# A nanobody against 4-carboxymuconolactone decarboxylase

A phenylalanine on one of the helices of 4-carboxymuconolactone decarboxylase was the landmark of this site, with two loops of the starting nanobody resting against its ring.

Target sequence: MSTKPTAARDSFGAVAPKLAELSDEVLFGDVWERPQLSKRDRSLVTCAALIALGKPEQMNFHFPRAVENGVTREELIELVTHLAFYAGWPNAMSAVTKFKELFLAESESESE

Starting nanobody: QVQLVESGGGLVQAGGSLRLSCAASGRDYIINRLGWFRQAPGKERDIVAAIRVLIGRTYYADSVKGRFTISRDNAKNTVYLQMNSLKPEDTAVYYCNAEVSEPPFGFKTSSWGQGTQVTVSS

Predicted complex (target, then binder):
Amino acid sequence: MSTKPTAARDSFGAVAPKLAELSDEVLFGDVWERPQLSKRDRSLVTCAALIALGKPEQMNFHFPRAVENGVTREELIELVTHLAFYAGWPNAMSAVTKFKELFLAESESESE
Amino acid sequence: QVQLVESGGGLVQAGGSLRLSCAASGRDYIINRLGWFRQAPGKERDIVAAIRVLIGRTYYADSVKGRFTISRDNAKNTVYLQMNSLKPEDTAVYYCNAEVSEPPFGFKTSSWGQGTQVTVSS
Repeated sequence: MSTKPTAARDSFGAVAPKLAELSDEVLFGDVWERPQLSKRDRSLVTCAALIALGKPEQMNFHFPRAVENGVTREELIELVTHLAFYAGWPNAMSAVTKFKELFLAESESESE
Repeated sequence: QVQLVESGGGLVQAGGSLRLSCAASGRDYIINRLGWFRQAPGKERDIVAAIRVLIGRTYYADSVKGRFTISRDNAKNTVYLQMNSLKPEDTAVYYCNAEVSEPPFGFKTSSWGQGTQVTVSS
């Protein structure tokens, strides 16, 4: 019994139960588990889409997950560099800003 | 949900040491921060120490700097708090805390352990 993903239900199921069900059971429980693309390739495609659509909030999850799935941090920056020319410079810069937030050290005195 | 399992609390004399552990489980989530808070009787829960998991950067409250050390075992997804030179003022329930990003939207949420008592006698 590999447990089905439940993170979406736990996070927003009270507000949007059908969307949470679809996220847990279909998106992560089925599509992401299909062997036709590796999890690494799925992460690259997903990150590319988020960069192109200007969705830095979703990069909070997908940039670190891509690293877990075998995409290097250097490869993420190369993806951003590449997409500056296909998805626009402002979208690339928003992705750079999110990458810095996630992966680069801040000054010792800064708090969150 | 992220599960947090704490251990290592107890009774110790002033000047002594304790090591707290917190094991975090849950592959559905991205863990952004792991850390320790404490709550003394009649007081609010205060941050003690934290680590930003992705980069390894640490934070310490001024009252514990130089005495406490937070560290992490990446292979076990476990955070430790080494508490040295303990004082009666350190007496509190210590809580493990995790900040996570949840799929698919990256919402940040917080999870807490059940707490472990640390008592420092003078």

Numbering runs sequentially along each chain, without an antibody scheme. The landmark, target F61, was touched by binder I30 from CDR1 and P103 from CDR3. CDR3 also covered target F12 and F28, while CDR2 lay against the target's C-terminal stretch around F103.

Structures and outcomes alike were computed, with each mutation's effect inferred from a predicted interface and nothing measured. Every round mutated the baseline, the best design up to then, and only a predicted improvement replaced it.

## Round 1

Computed against the baseline, D28→N was flat for binding. Binder D28 had packed on target P5, whereas the neutral amide lay against target F28 and hydrogen-bonded to R65. The backbone of binder Y29 also reached R65, but binder R52 lost its bond to the backbone of target E101. These changes may have cancelled out, and the mutation was not kept.

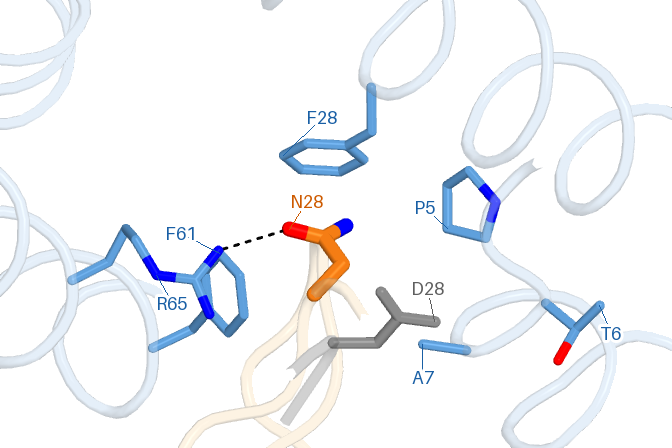
D28→N near target P5, F28, F61 and R65, with the old side chain gray, the new one orange and target residues blue. These views use one predicted model apiece and draw its polar contacts as dashes; only those that persist from model to model count as bonds in the text.

## Round 2

With Y29→H/I30→M/E102→D, predicted affinity worsened. The variant could not be placed with confidence, leaving only the old contacts to reason from. Binder Y29 had bonded to target D10, I30 had packed on target F61, P64 and R65, and E102 had bonded to target S11. The shorter histidine and aspartate may have fallen short of their partners.

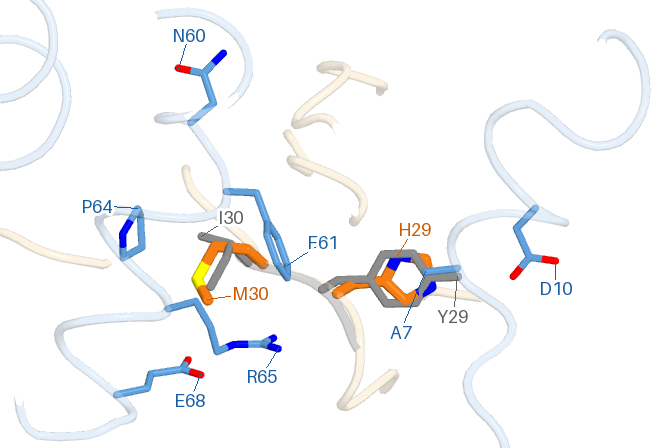
Y29→H and I30→M beside target A7, D10, F61, P64 and R65.

## Round 3

In silico, the affinity of D28→N/F107→Y improved over the baseline. Binder N28 again traded target P5 for packing on F28 and a bond to R65. Binder F107 had grazed target S11, and Y107 made no consistent contact. Since N28 alone had been neutral, the tyrosine probably contributed, alone or with N28, though the contacts did not show how. Both mutations were carried forward.

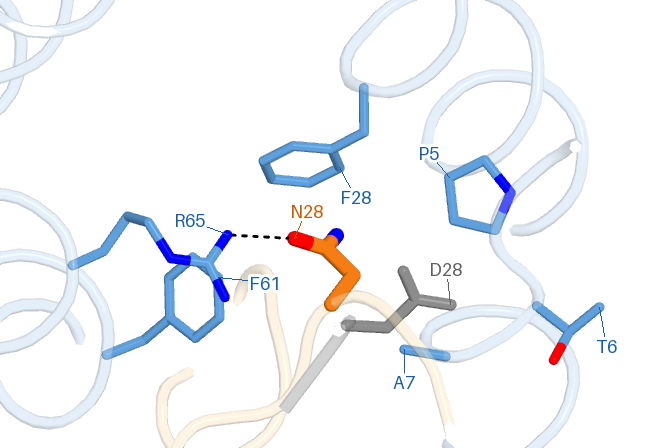
D28→N among target P5, A7, F28, F61 and R65.

## Round 4

I55→P/S101→N was computed to be strongly negative for binding, and gave no reliable pose. Binder I55 had packed on target F103 and A105, and binder S101 on target N60. Proline could have distorted CDR2, or asparagine could have crowded N60.

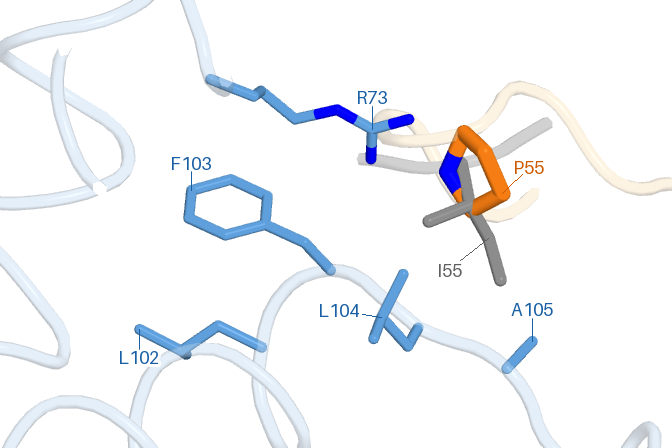
I55→P facing target L102, F103, L104 and A105.

## Round 5

For R27→H/N28→S/L54→F, modelled affinity worsened, and the binder's position became uncertain. Binder R27 had bonded to the backbone of target T3, and N28 to target R65; shorter side chains might have reached neither. Binder L54 had sat among target P64, L102 and F103, possibly too tight a space for a ring.

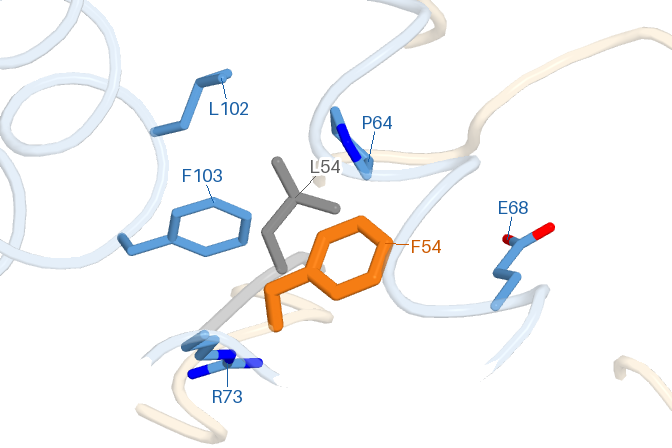
L54→F among target P64, R73, L102 and F103.

## Round 6

The predicted affinity of N28→G/L54→F declined relative to the baseline, again without a trustworthy pose. Glycine removed the side chain that had met target F28 and R65. The repeated decline cast suspicion on phenylalanine at binder position 54, but both variants carrying it had also given up N28, so the cause stayed open.

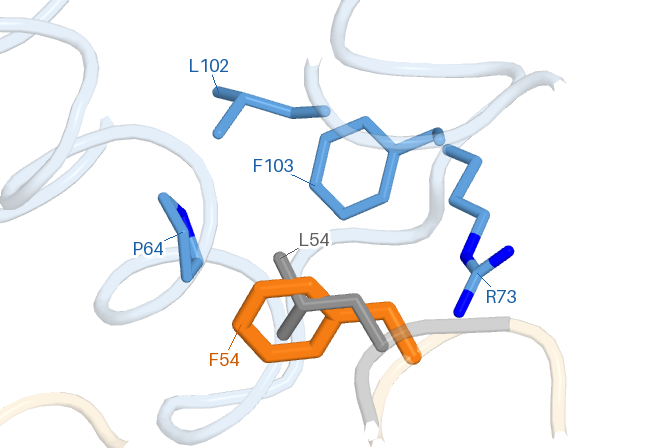
L54→F with target P64, R73, L102 and F103 around it.

## Round 7

R27→K/I30→Q came out strongly negative for computed binding, with no dependable placement. Lysine kept the charge of binder R27 but lacked the guanidinium that had bonded to the backbone of target T3. Glutamine put a polar amide where isoleucine had covered target F61 and P64, plausibly a poor match for those nonpolar rings.

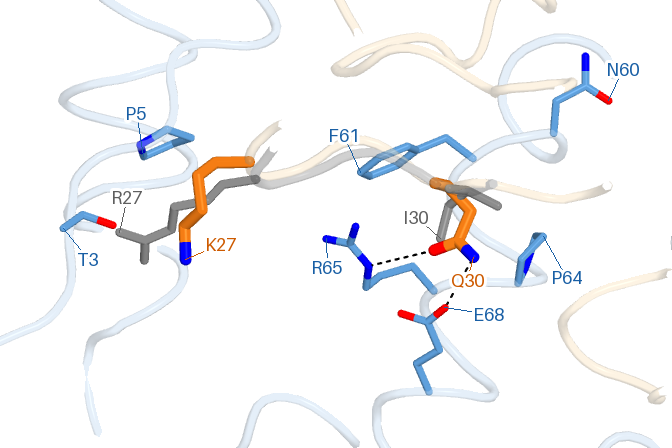
R27→K and I30→Q near target T3, F61, P64 and R65.

## Round 8

With R52→N/S101→G, predicted affinity worsened sharply and the pose was unresolved. Binder R52 had been bonding to the backbone of target E101, L102 and L104. Arginine's long reach and hydrogen-bond donors suit such a run of carbonyls, which asparagine could hardly span. Glycine also removed the serine side chain beside target N60, so either mutation could have been responsible.

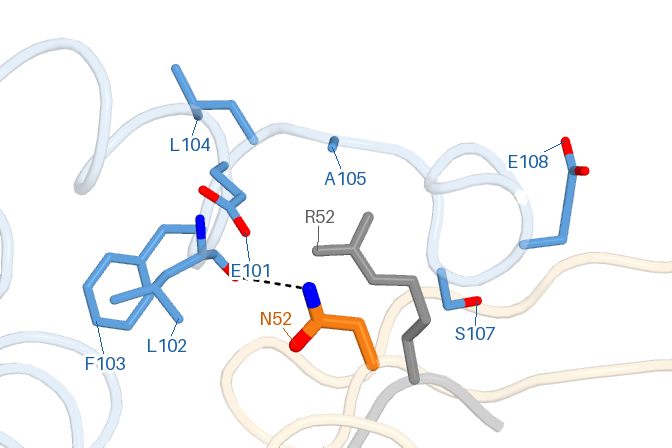
R52→N opposite target E101, L102, F103 and L104.

## Round 9

In silico, the affinity of Y29→N/R33→I/Y59→F fell far below the baseline's, and no convincing complex emerged. Binder Y29 had packed on target A7 while bonding to D10, a double role that asparagine is probably too small to fill. Binder R33 and Y59 had no stable target contacts, although they may have supported the loops.

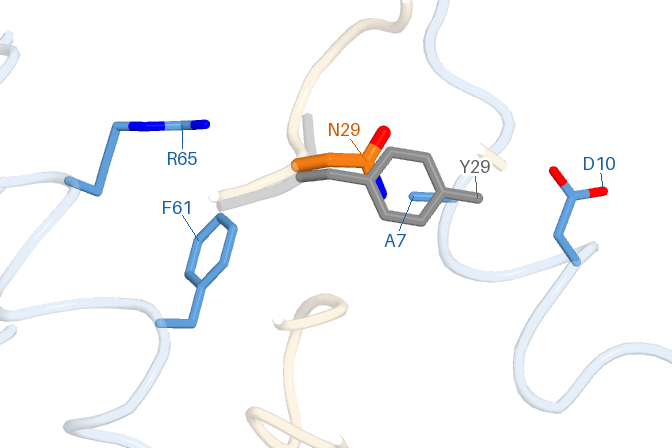
Y29→N near target A7, D10, F61 and R65.

## Round 10

Computed against the baseline, N28→D/P104→L/F105→P was flat for binding. Binder D28 gave up the hold on target F28 and R65 and merely brushed its neighbours. Binder P104 and F105 had both packed on target F12; now L104 lay on target F28 and the P105 backbone bonded to target Q58. Binder R57 also engaged target A105. The gains seemed to offset the losses, and the baseline stood.

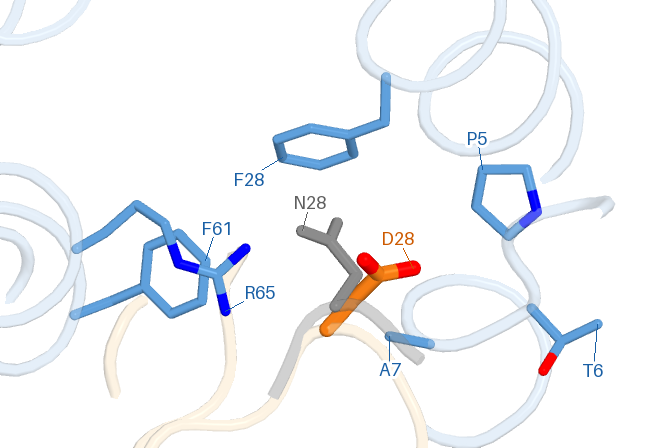
N28→D beside target P5, A7, F28, F61 and R65.

## Round 11

For I30→T/L54→V/R57→Q, modelled affinity worsened greatly, leaving no pose firm enough to read. Binder I30 and L54 had both packed on target P64, with F61 and F103 as their respective aromatic partners. Shrinking both could have left that greasy surface poorly covered. Binder R57 had only skimmed target A105 and E108.

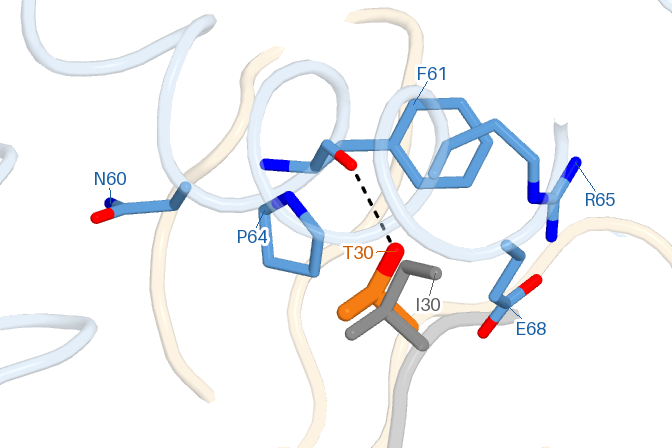
I30→T against target F61, P64 and R65.

## Round 12

The predicted affinity of S101→P/P103→I/K108→D dropped far below the baseline's, and its docking was uncertain. Binder P103 had nestled against target A7, F28 and F61, and moving a proline to position 101, beside target N60, may have reshaped CDR3. Binder K108 had formed a salt bridge with target E101, which an aspartate would be expected to repel.

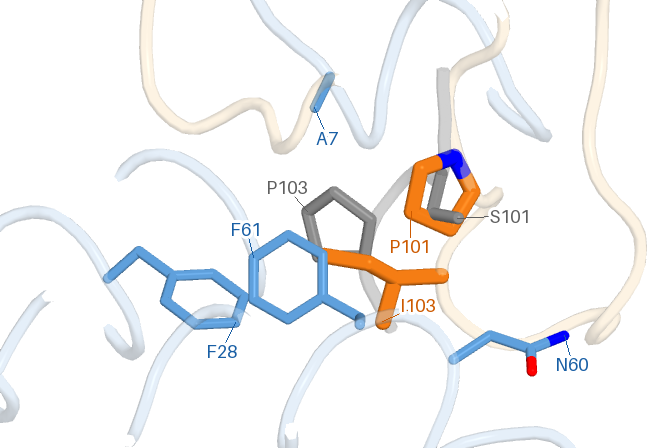
S101→P and P103→I near target A7, F28, N60 and F61.

## Round 13

R33→T/R52→S was computed to be negative for binding, with no secure pose. Binder R33 had no lasting contact to lose, while serine at 52 was probably too short to reach the backbone of target E101, L102 and L104. This echoed round 8, though neither round changed R52 alone.

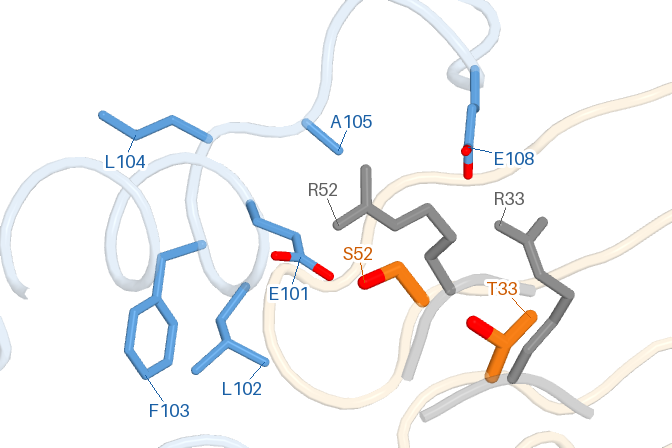
R33→T and R52→S with target E101, L102, F103 and L104.

## Round 14

With N28→K/R57→K, predicted affinity worsened steeply, and the binder could not be positioned reliably. Lysine at 28 brought a positive charge to where asparagine had bonded to target R65, so repulsion was a plausible cause. The mutation at 57 kept the charge of a residue only marginally in contact.

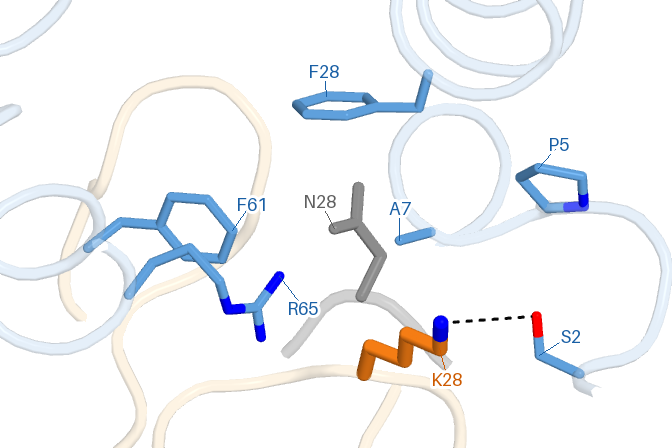
N28→K near target P5, F28, F61 and R65.

## Round 15

In silico, the affinity of N32→H improved greatly over the baseline. Binder N32 had made no persistent contact, but histidine packed on target N60 and hydrogen-bonded to its backbone. The larger ring apparently bridged a gap, offering a flat face and a polar nitrogen together. Binder R57 also settled onto target A105. As the only mutation, H32 could be credited with the gain, and it joined the baseline.

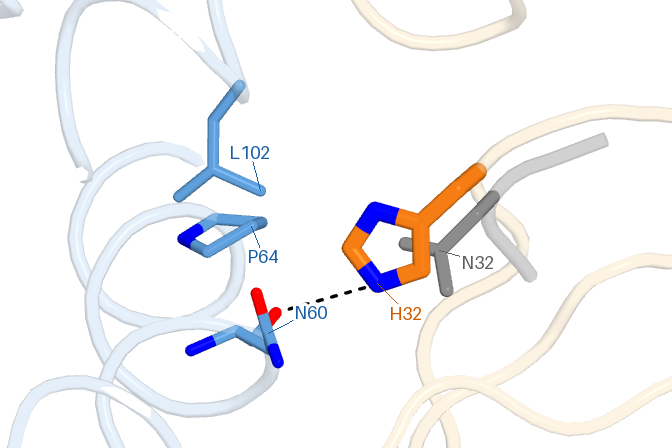
N32→H beside target N60, P64 and L102.

## Round 16

I30→K/I55→Q/R57→Y was strongly negative for computed binding. Binder K30 kept the packing on target F61, P64 and R65 and added a salt bridge to E68. Q55 bonded to the backbone of target E101 and L102 and still touched F103, while Y57 moved from target A105 to E108. However, binder N28 and Y29 lost their bonds to target R65, and R52 its bond to target E101. The new polar contacts apparently did not repay those losses.

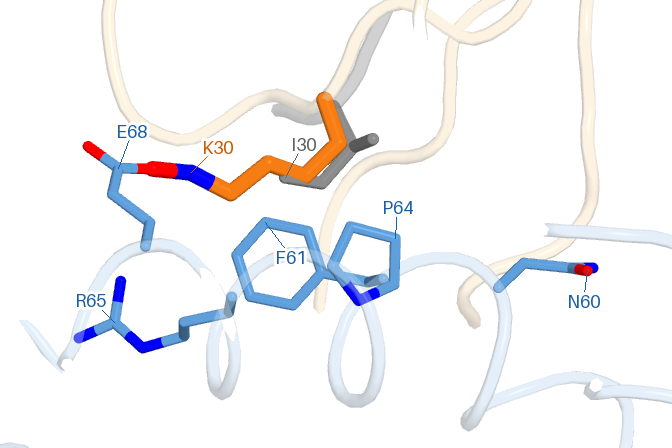
I30→K among target F61, P64, R65 and E68.

## Round 17

For P104→L/F105→Y/S110→D, modelled affinity improved. Binder P104 had packed on target F12; leucine reached both F12 and F28 and bonded through its backbone to Q58. Binder Y105 left F12 but kept the backbone bond to Q58, and position 110 still had no regular contact. Binder Q1, R27 and Y29 gained packing on target D10, P5 and A7, respectively.

Leucine suited the aromatic pair, but it had also appeared in the neutral variant of round 10, so it could not take sole credit. All three mutations were kept.

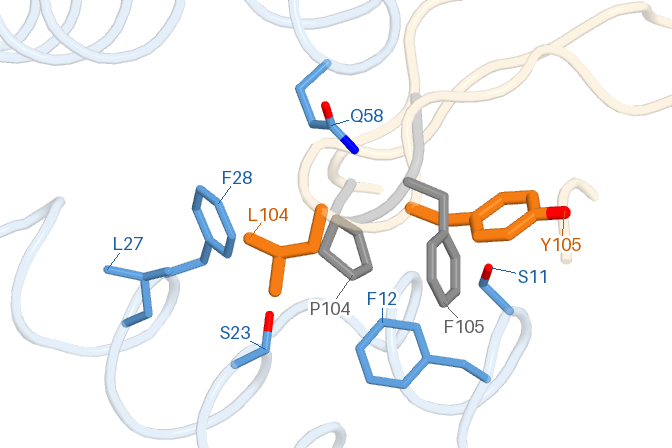
P104→L and F105→Y near target F12, F28 and Q58.

## Round 18

The predicted affinity of P103→V/L104→I declined relative to the baseline. Binder V103 still packed on target F28 and F61 but lost proline's packing and backbone bond with H62. I104 kept target F12 and F28 and added A8, but lost the bond to Q58. Packing on target P5 and D10 also slipped. Adjacent β-branched residues may have shifted the CDR3 backbone.

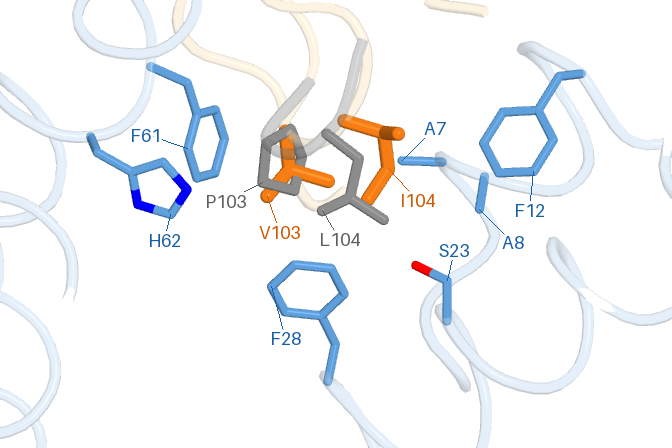
P103→V and L104→I against target A8, F12, F28, F61 and H62.

## Round 19

Computed against the baseline, R27→L/Y29→G/E102→V was negative for binding. Binder L27 let go of target T3 and P5, G29 lost the contacts with A7 and D10 and the bond to R65, and V102 only grazed S11. Binder N28 shifted from target P5 and F28 to T6 and A7, while P103 gained A7 but lost its bond to H62. The smaller side chains seemed to loosen the grip on the target's N-terminal segment.

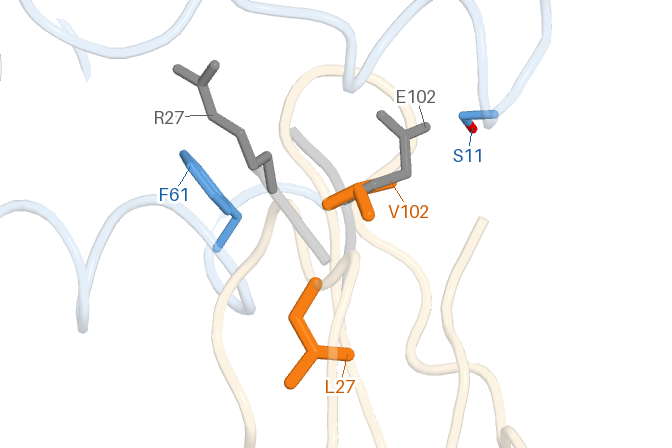
R27→L and E102→V near target S11 and F61, with the old binder laid onto the new pose.

## The final design

The best design came from round 17 and carried D28→N/N32→H/P104→L/F105→Y/F107→Y/S110→D. Its interface was modelled with confidence, and its predicted binding was far better than the starting nanobody's.

Final sequence: QVQLVESGGGLVQAGGSLRLSCAASGRNYIIHRLGWFRQAPGKERDIVAAIRVLIGRTYYADSVKGRFTISRDNAKNTVYLQMNSLKPEDTAVYYCNAEVSEPLYGYKTDSWGQGTQVTVSS

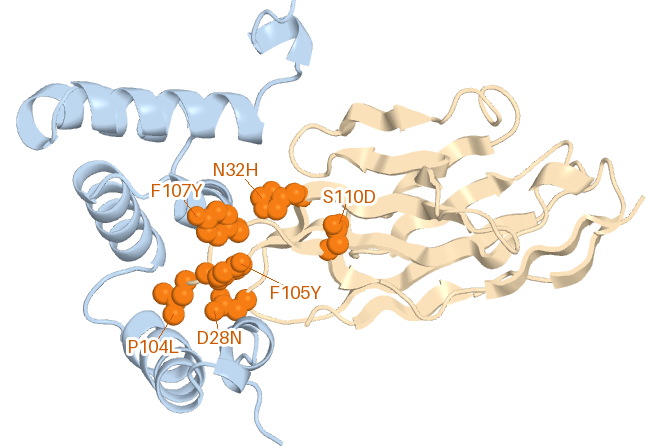
The whole final complex, with the target pale blue, the binder pale orange and side chains that differ from the start as orange spheres.

## What the predictions favor for this target

The predictions favored nonpolar cover for the target's rings: binder I30 on target F61 and P64, binder L54 and I55 around target F103, and binder P103 and L104 across target F12, F28 and F61.

Around that core, they favored polar groups able to reach the target's backbone. The clearest case was histidine at binder position 32, against target N60. Binder R27 reached target T3, R52 reached target E101, and the CDR3 backbone met target Q58, N60 and H62. The preferred design also paired binder N28 with target R65, Y29 with target D10, and K108 with target E101, and laid Y107 on target E57.

Variants predicted to bind less well included those with polar or charged residues at binder positions 30 and 55, shorter side chains at 27, 29 or 52, lysine at 28, aspartate at 108, or a replacement for P103 or L54. All of these came in combinations, so each is a caution rather than an isolated effect. The predictions favored filling an unused gap while preserving the existing packing and hydrogen bonds.